Student: The target is a DUF4265 domain-containing protein from Empedobacter brevis: MRNQQQEDNHFFTFFPHKGMGKITFDLDEKKIRSLIGKPKAIYKQDLDNNIGYNYTISGINFTIFFHYEEEIFDYSSIHSEVIIFNNCSTKHLTKEEILYCIKDYYDSQHIDFYFEKTEDDIEDCYFFEAIGLTIWFEQNNISDISMAPVF

The starting binder is a nanobody: QVQLQESGGGLVQAGGSLRLSCTTSGLTFSINVMSWFRQAPGEEREFVGAINADSGRTDYADSVKGRFTISRDNAKNTFYLQMNSLKTEDTAVYYCAANVLVSERYRAYRQYWGQGTQVTVSS

Predicted structure:
């Protein structure tokens, strides 16, 4: 019998190019409802696309956004408060520790470590294009994490 | 810090009108979509309507269509929800939410929420 912490850790594990846990970037609204049930809230962000399903699992909030092109499902993306990546949980790590975990992953894949960064008075945004990961920091604290397919 | 601040809520009699405002501050990226939601006690949060900041196109929930109108001021930092022909079932806390496209290249989005403003419609 698995304990609940191991199941939760697997669920929030980011797999580059695939998704988060059992949620993959190719799952549409129907498949997501079948897989993890009714969302806590539904967000409409555009007249033609960008509908979001908000969930809370194990006290962690995440949102799955469904992207449509001309009313045909294209892909999903995921925003989460916390992820697990390369055996690092973002919940308890500093910015420097998180960047190290990502660099360590790049090294293990033989990819030159590269990211683009934007910043303003309030937030830094790091774009890890090769793995489809975006992280926002308010000072040294994560304020959002976005996972998307790489195109 | 990015902030969305709702205002204009209050008590109004059925059949009356009310205009809510959502003022944005601290954003360095353009808003893609501004949405209004509402939540009555014990209910799920419900979509009310949205405006696309680029095109100005709007969409509304069936329950409010024809009665509510979303607009934006010329300075583009305040959005409005004009509520006409109010009914008691419109009683709720009303929230604005901004969806911000941070990077089209990376398909990166950020969503921000206001704290809500109470609207009470009495019979």
């Amino acid at each position: 019998m698995r304990n609940q912490q191991q199941e939760d850790n697997h669920f929030f594990t980011f797999f580059p190019h695939k998704g988060m846990g059992k949620i993959t970037f190719d799952l549409d609204e129907k498949k997501i409802r079948s897989l993890i049930g009714k969302p806590k809230a539904i967000y409409k962000q555009d007249l033609d696309n960008n509908i979001g399903y908000n969930y809370t699992i194990s006290g962690i909030n995440f949102t799955i956004f469904f992207h449509y092109e001309e009313e045909i499902f294209d892909y999903s993306s995921i925003h989460s408060e916390v992820i697990i990546f390369n055996n690092c949980s973002t919940k308890h790590l500093t910015k420097e520790e998180i960047l190290y975990c990502i660099k360590d992953y790049y090294d293990s894949q033989h990819i030159d470590f590269y990211f683009e960064k934007t910043e303003d008075d309030i937030e830094d945004c790091y774009f890890f294009e090769a793995i489809g990961l975006t992280i926002w920091f308010e000072q040294n604290n994560i304020s959002d994490i976005s996972m998307a397919p790489v195109f | 810090q990015v902030q969305l601040q709702e205002s204009g809520g209050g008590l109004v009699q059925a059949g009356g009108s009310l205009r809510l405002s959502c003022t944005t501050s601290g954003l360095t990226f353009s808003i893609n979509v501004m949405s209004w939601f509402r939540q009555a006690p014990g209910e799920e949060r419900e979509f009310v309507g949205a405006i696309n900041a680029d095109s100005g196109r709007t969409d509304y929930a069936d329950s409010v269509k024809g009665r509510f109108t979303i607009s934006r001021d010329n300075a583009k930092n305040t959005f409005y929800l004009q509520m006409n022909s109010l009914k008691t079932e419109d009683t709720a806390v009303y929230y604005c939410a901004a969806n911000v496209l941070v990077s089209e290249r990376y398909r990166a989005y950020r969503q921000y929420w206001g704290q809500g403003t109470q609207v009470t419609v009495s019979s």

How does it sit on the target?

Tutor: It has no reliably predicted placement. All structures and binding effects here are computed, not measured in a laboratory. Residues are numbered sequentially along each chain, without an antibody numbering scheme.

Student: How does changing alanine 108 to isoleucine, in the binder's CDR3 loop, affect binding?

Tutor: Favourably: predicted binding improves, and this mutant becomes the running best. Ile108 rests against the target's Phe127, Thr134 and Trp136. The larger hydrophobic side chain probably gives the loop a foothold on these aromatic-rich strands.

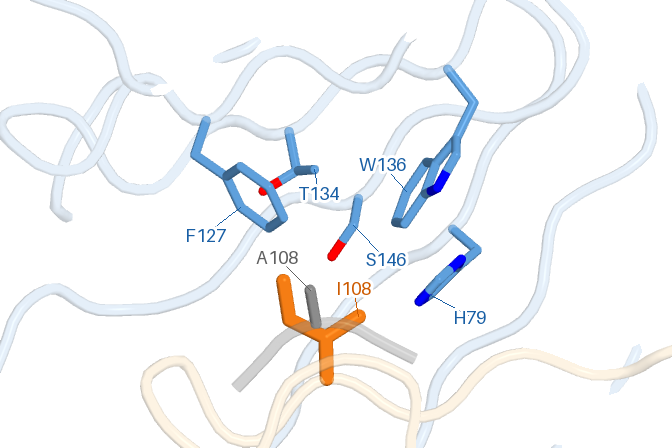
Alanine 108 to isoleucine, with the old side chain gray, the new one orange and target residues, including Phe127, Thr134 and Trp136, blue. In every panel, a dashed line is a polar contact in that particular model; the text follows the consensus of the predictions, so the two can differ.

Student: Would serine 103 to arginine with arginine 110 to lysine, both in CDR3, help or hurt?

Tutor: Help, by prediction, so both carry forward. Ser103 only grazes target Phe127, whereas Arg103 lies against it and forms a salt bridge with target Glu116. Lys110 keeps arginine's bridge to target Glu123 but loses the one to Asp144. The binder also shifts, its Arg57 pairing with target Asp48 while its Arg105 and Tyr106 release Glu116, so neither replacement earns sole credit.

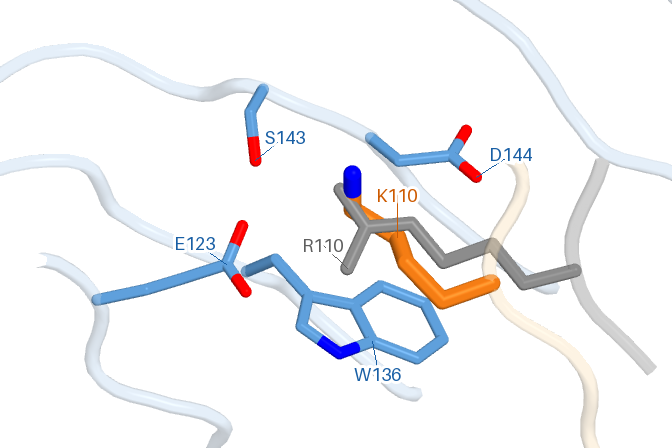
Arginine 110 to lysine, beside target Glu123, Trp136, Ser143 and Asp144.

Student: Would swapping the running best for the arginine 103 to lysine mutant improve our hit?

Tutor: No, it is a large predicted setback. Arg103 engages target Glu116 and Phe127, but with lysine the binder cannot be placed reliably. The charge is unchanged, so arginine's broad, flat tip may matter in this particular design.

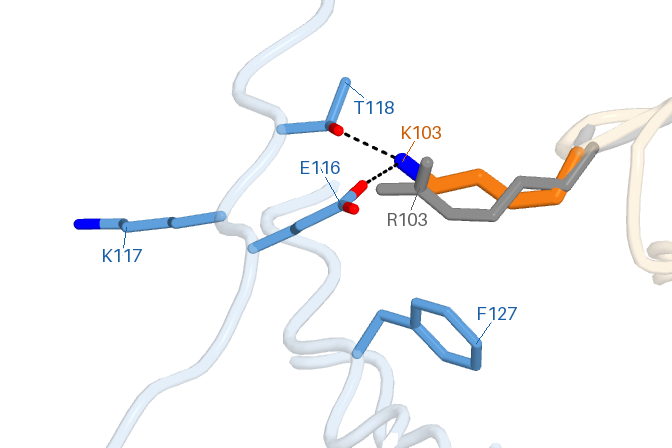
Arginine 103 to lysine, near target Glu116 and Phe127.

Student: Can tyrosine 109 to phenylalanine, in CDR3, be regarded as beneficial?

Tutor: Yes, the predicted benefit is large, and it is kept. Tyr109 leans on target Gln45, while Phe109 settles against target Phe65 and His79. Shedding the hydroxyl plausibly suits those aromatic neighbours. Binder Tyr106 also gains contact with target Val150, although binder Glu44 loses a salt bridge to target Lys40.

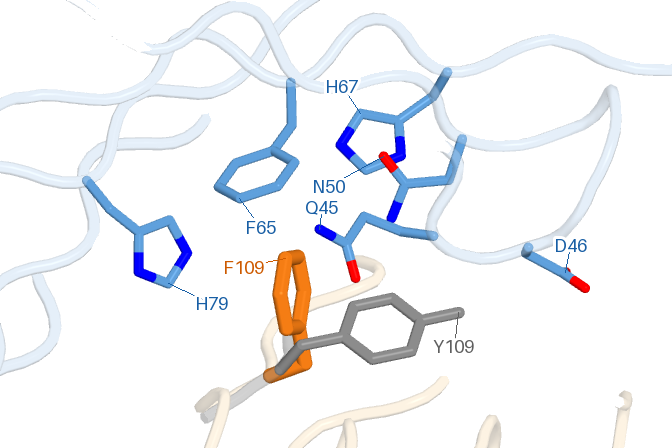
Tyrosine 109 to phenylalanine, among target Gln45, Phe65 and His79.

Student: With valine 33 to isoleucine in CDR1 and asparagine 99 to arginine in CDR3, is the binder stronger or weaker?

Tutor: Much weaker, as modelled. In the running best, Val33 touches target Gln45 and Asp46, and Asn99 hydrogen-bonds to that same glutamine. The mutant has no dependable placement. Enlarging both neighbours may crowd this spot in the present design, but their effects cannot be separated.

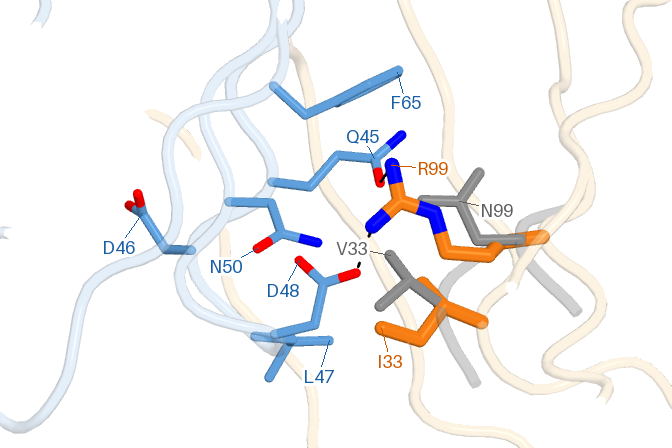
Valine 33 to isoleucine and asparagine 99 to arginine, near target Gln45, Asp46 and Asp48.

Student: What is the effect of arginine 57 to tryptophan in CDR2, with arginine 107 to tyrosine and lysine 110 to aspartate in CDR3?

Tutor: Very unfavourable: predicted binding suffers badly, and no clear pose remains. The original residues all form salt bridges with the target: Arg57 to Asp48, Arg107 to Glu69 and Asp74, and Lys110 to Glu123. Removing positive charges and adding a negative one probably suits this acidic surface poorly.

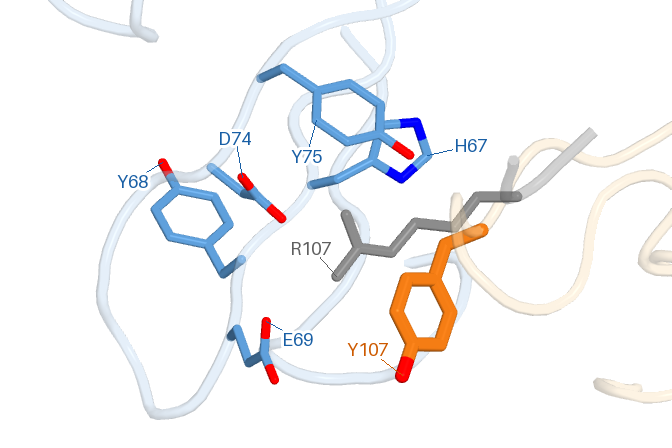
Arginine 107 to tyrosine, with the mutant laid onto the earlier design's pose, near target His67, Glu69, Asp74 and Tyr75.

Student: Would glycine 26 to aspartate in CDR1, asparagine 99 to leucine and phenylalanine 109 to glutamine help or hurt?

Tutor: Hurt, and heavily, in the prediction. The binder's position becomes uncertain. Gly26 has no lasting contact to lose, but leucine cannot reproduce Asn99's side-chain hydrogen bonding at target Gln45, and glutamine lacks the ring that meets target Phe65 and His79. Any of these replacements could contribute.

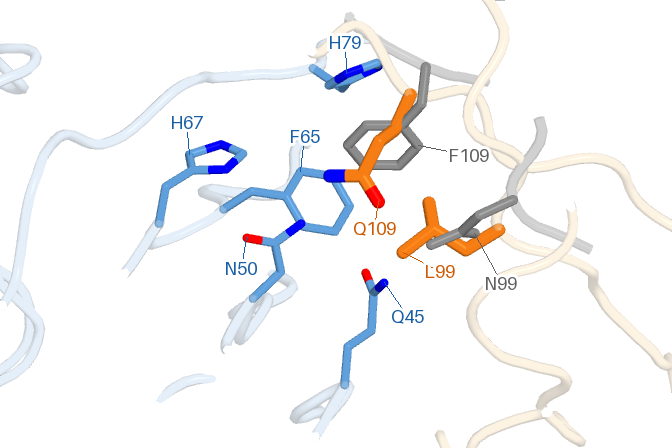
Phenylalanine 109 to glutamine and asparagine 99 to leucine, near target Gln45, Phe65 and His79.

Student: Would a mutant with glycine 26 to arginine, asparagine 99 to arginine and, in CDR3, glutamine 111 to aspartate improve our hit?

Tutor: Yes, it is a predicted improvement and the new running best. Arg26 reaches a target loop, pairing with Asp120 and Glu123 and touching Ile122. Arg99 lies along target Gln45, forms a salt bridge with Asp48 and hydrogen-bonds to Asn50. Asp111 gives up glutamine's hydrogen bond to target Gln45 and only brushes Phe65, while binder Gln3, Thr28 and Ser35 gain hydrogen bonds. Arg99 also appears in an earlier setback, so the accompanying replacements evidently matter.

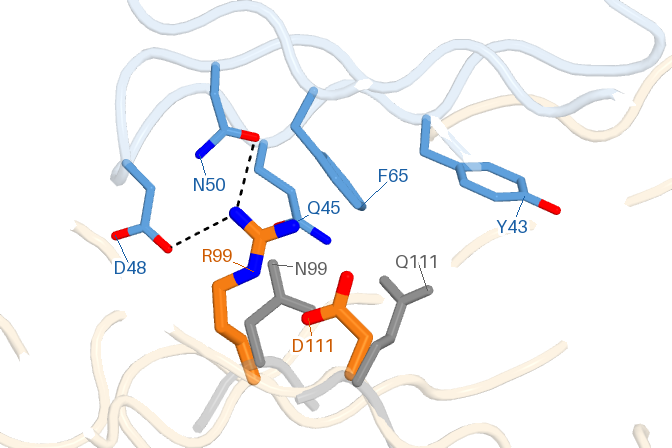
Asparagine 99 to arginine and glutamine 111 to aspartate, near target Gln45, Asp48, Asn50 and Phe65.

Student: Is arginine 26 to tryptophan beneficial?

Tutor: No, it is predicted to make little difference, so arginine stays. Tryptophan keeps the contact with target Ile122 but loses the bridges to Asp120 and Glu123. Binder Val2 now meets Ile122 too, so hydrophobic contact may offset the lost charge pairing.

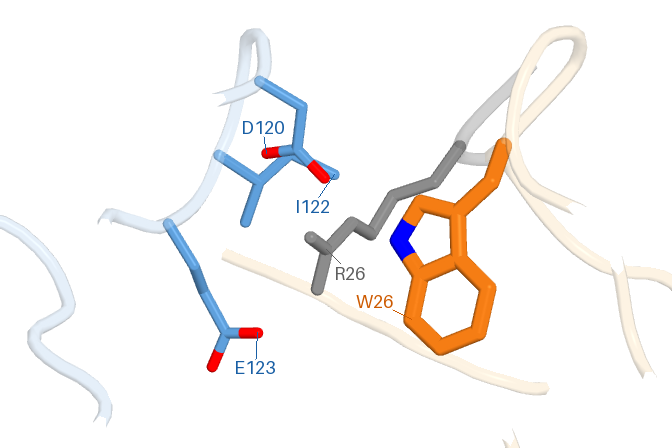
Arginine 26 to tryptophan, beside target Asp120, Ile122 and Glu123.

Student: Does aspartate 59 to asparagine in CDR2, with arginine 99 to histidine, make a stronger or weaker binder?

Tutor: Weaker, by prediction. Asn59 removes a negative charge near target Asp46, but also loses contact with that residue and Leu47. His99 merely skims the target, without arginine's bonds to Asp48 and Asn50. Those losses may outweigh any relief from repulsion.

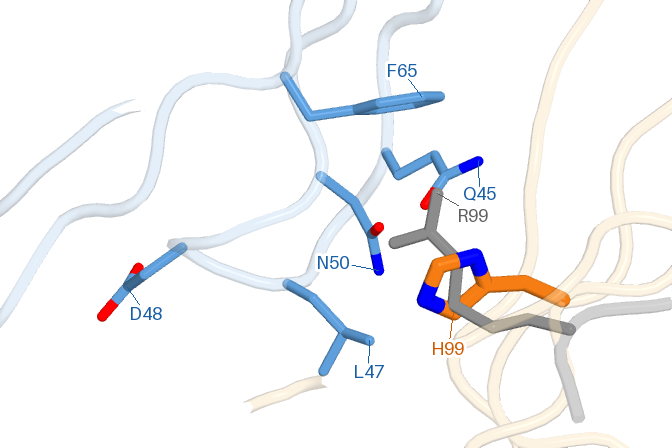
Arginine 99 to histidine, near target Gln45, Leu47, Asp48 and Asn50.

Student: How would you characterise tyrosine 106 to phenylalanine with phenylalanine 109 to tyrosine, both in CDR3?

Tutor: Strongly unfavourable for modelled binding. Phe106 stays against target Phe127 but loses the hydrogen bond to Glu129 and the contact with Val150. Tyr109 keeps its backbone hydrogen bond to target His79, yet its ring no longer nestles against Phe65 and His79. Binder Arg26 also trades target Asp120 and Glu123 for Asp121. Moving a hydroxyl between these rings seems to disturb distant contacts too.

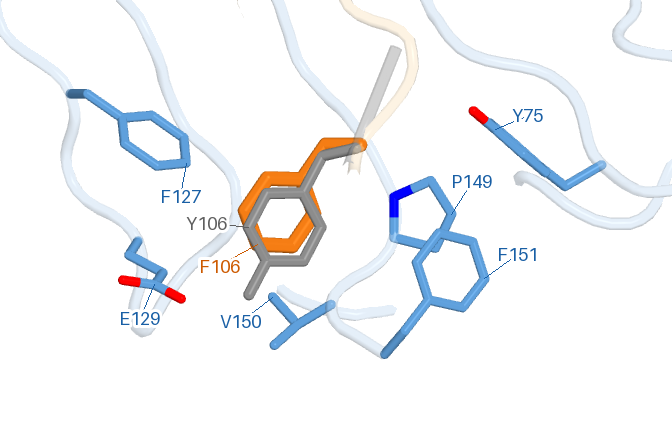
Tyrosine 106 to phenylalanine, among target Tyr75, Phe127, Glu129 and Val150.

Student: Would valine 33 to isoleucine, aspartate 54 to glutamate in CDR2 and leucine 101 to tyrosine in CDR3 help or hurt?

Tutor: They are predicted to help, and all carry forward. Val33 by now touches only target Leu47, whereas Ile33 also reaches Gln45 and Asp48. Unlike the disengaged Leu101, Tyr101 rests on target Asp48 and hydrogen-bonds to it. Binder position 54 makes no stable contact either way. Fuller coverage of this target loop may explain the gain, despite binder Phe109's ring leaving target His79.

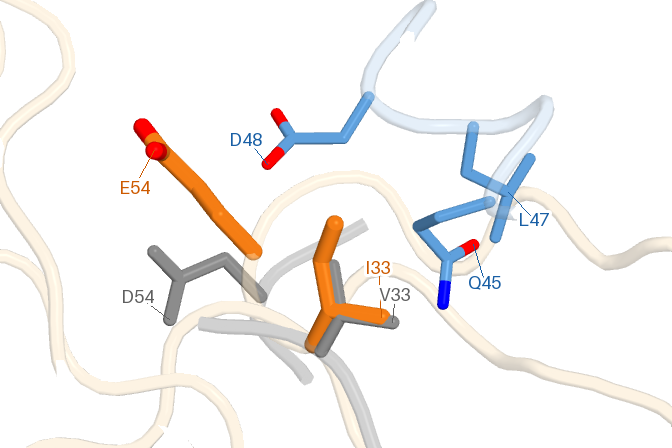
Valine 33 to isoleucine and aspartate 54 to glutamate, with target Gln45, Leu47 and Asp48.

Student: Would asparagine 52 to aspartate in CDR2, arginine 57 to lysine and arginine 103 to lysine improve on the running best?

Tutor: No, the predicted change is lateral, and none is kept. Binder position 52 still grazes target Leu47, and 57 still rests on it. Lys103 preserves the bridge to target Glu116 and the contact with Phe127. Lysine here is very costly in the earlier design; perhaps the broader interface now accommodates it.

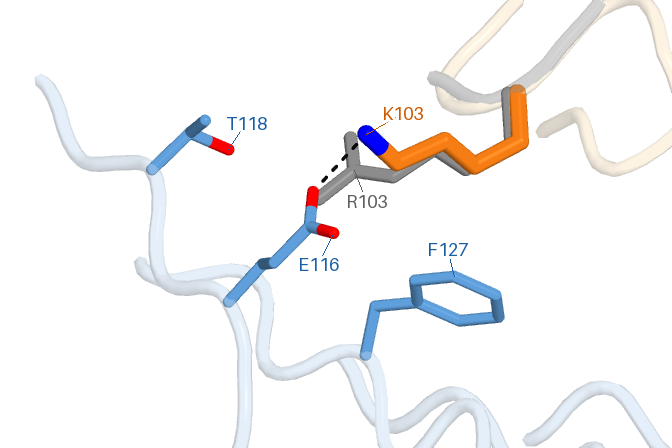
Arginine 103 to lysine, beside target Glu116, Thr118 and Phe127.

Student: Is arginine 99 to tyrosine beneficial alongside tyrosine 106 to phenylalanine and phenylalanine 109 to tyrosine?

Tutor: No, the set is predicted to be highly detrimental. Tyr99 retains contact with target Gln45 but drops the bonds to Asp48 and Asn50. Phe106 again loses the hydrogen bond to target Glu129, and Tyr109 leaves target Phe65 to bond with Asn50. Binder Arg26 loses its salt bridges too. The repeated ring exchange is suspect, though this mutant cannot apportion blame.

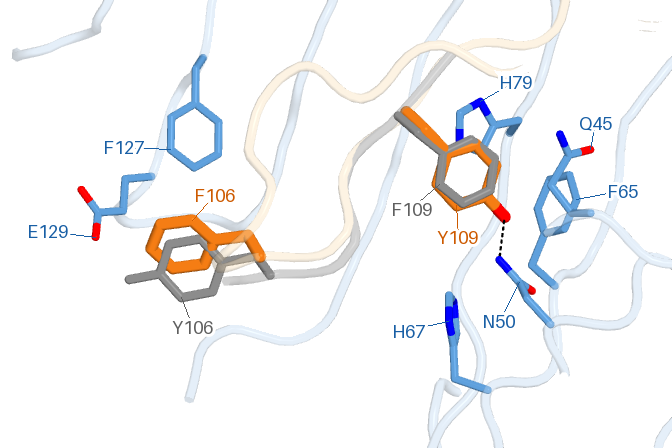
Phenylalanine 109 to tyrosine and tyrosine 106 to phenylalanine, with target Asn50, Phe65, His79, Phe127 and Glu129.

Student: With isoleucine 33 to histidine and arginine 107 to isoleucine, is the binder stronger or weaker?

Tutor: Far weaker, as computed. His33 gains a hydrogen bond to target Asp48 but loses touch with Gln45. Arg107 lies against target His67 and Tyr75 while pairing with Glu69 and Asp74; the shorter, uncharged isoleucine makes only glancing contacts. Binder Arg103 and Tyr106 also lose contacts, suggesting that Arg107 helps hold CDR3 in place.

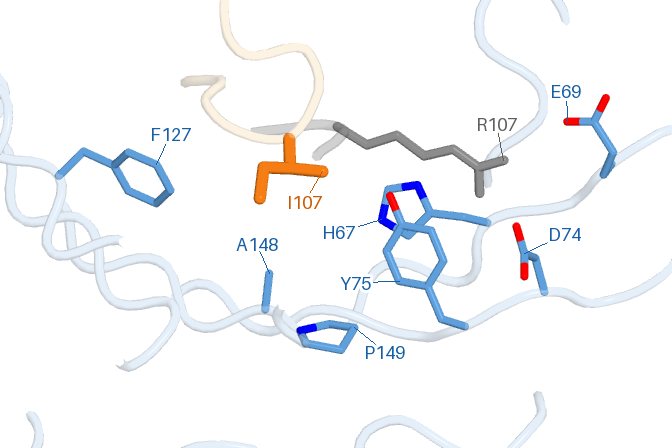
Arginine 107 to isoleucine, near target His67, Glu69, Asp74 and Tyr75.

Student: Which design is best overall?

Tutor: The mutant that adds Ile33, Glu54 and Tyr101 to the previously retained Arg26, Arg99, Arg103, Ile108, Phe109, Lys110 and Asp111. It is predicted to bind far better than the starting design, with a confidently modelled interface.

Its sequence is: QVQLQESGGGLVQAGGSLRLSCTTSRLTFSINIMSWFRQAPGEEREFVGAINAESGRTDYADSVKGRFTISRDNAKNTFYLQMNSLKTEDTAVYYCAARVYVRERYRIFKDYWGQGTQVTVSS

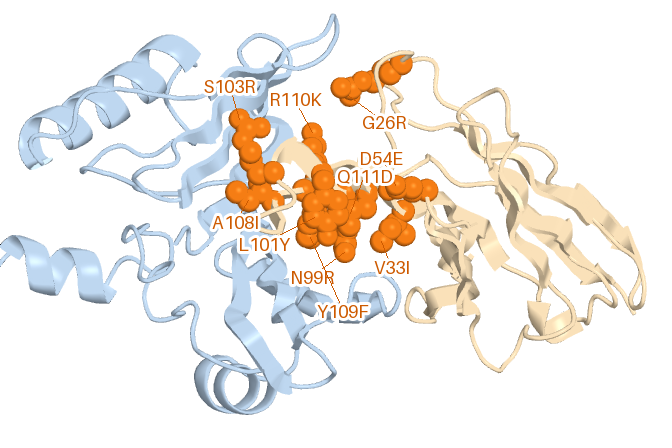
The whole final complex, with the target pale blue, the binder pale orange and side chains that differ from the start as orange spheres.

Student: What does this target want from a binder?

Tutor: The predictions favour a CDR3 that lays hydrophobic side chains across the target's strands: Ile108 on target Phe127 and Thr134, Phe109 on target Phe65, and Tyr106 on target Phe127 and Val150, with a hydroxyl for Glu129.

Around these, they favour long, positive side chains facing the target's acids: binder Arg99 at Asp48, Arg103 at Glu116, Arg107 at Glu69 and Asp74, and Lys110 at Glu123. Binder Ile33 and Tyr101 cover the target loop around Asp48, while binder position 26 accepts arginine or tryptophan beside target Ile122.

They argue against stripping the positive charges from CDR3, putting a polar group at binder position 109, or exchanging the rings at 106 and 109. Much of that evidence comes from combined replacements, and, as lysine at 103 shows, a residue tolerated in one design can be costly in another.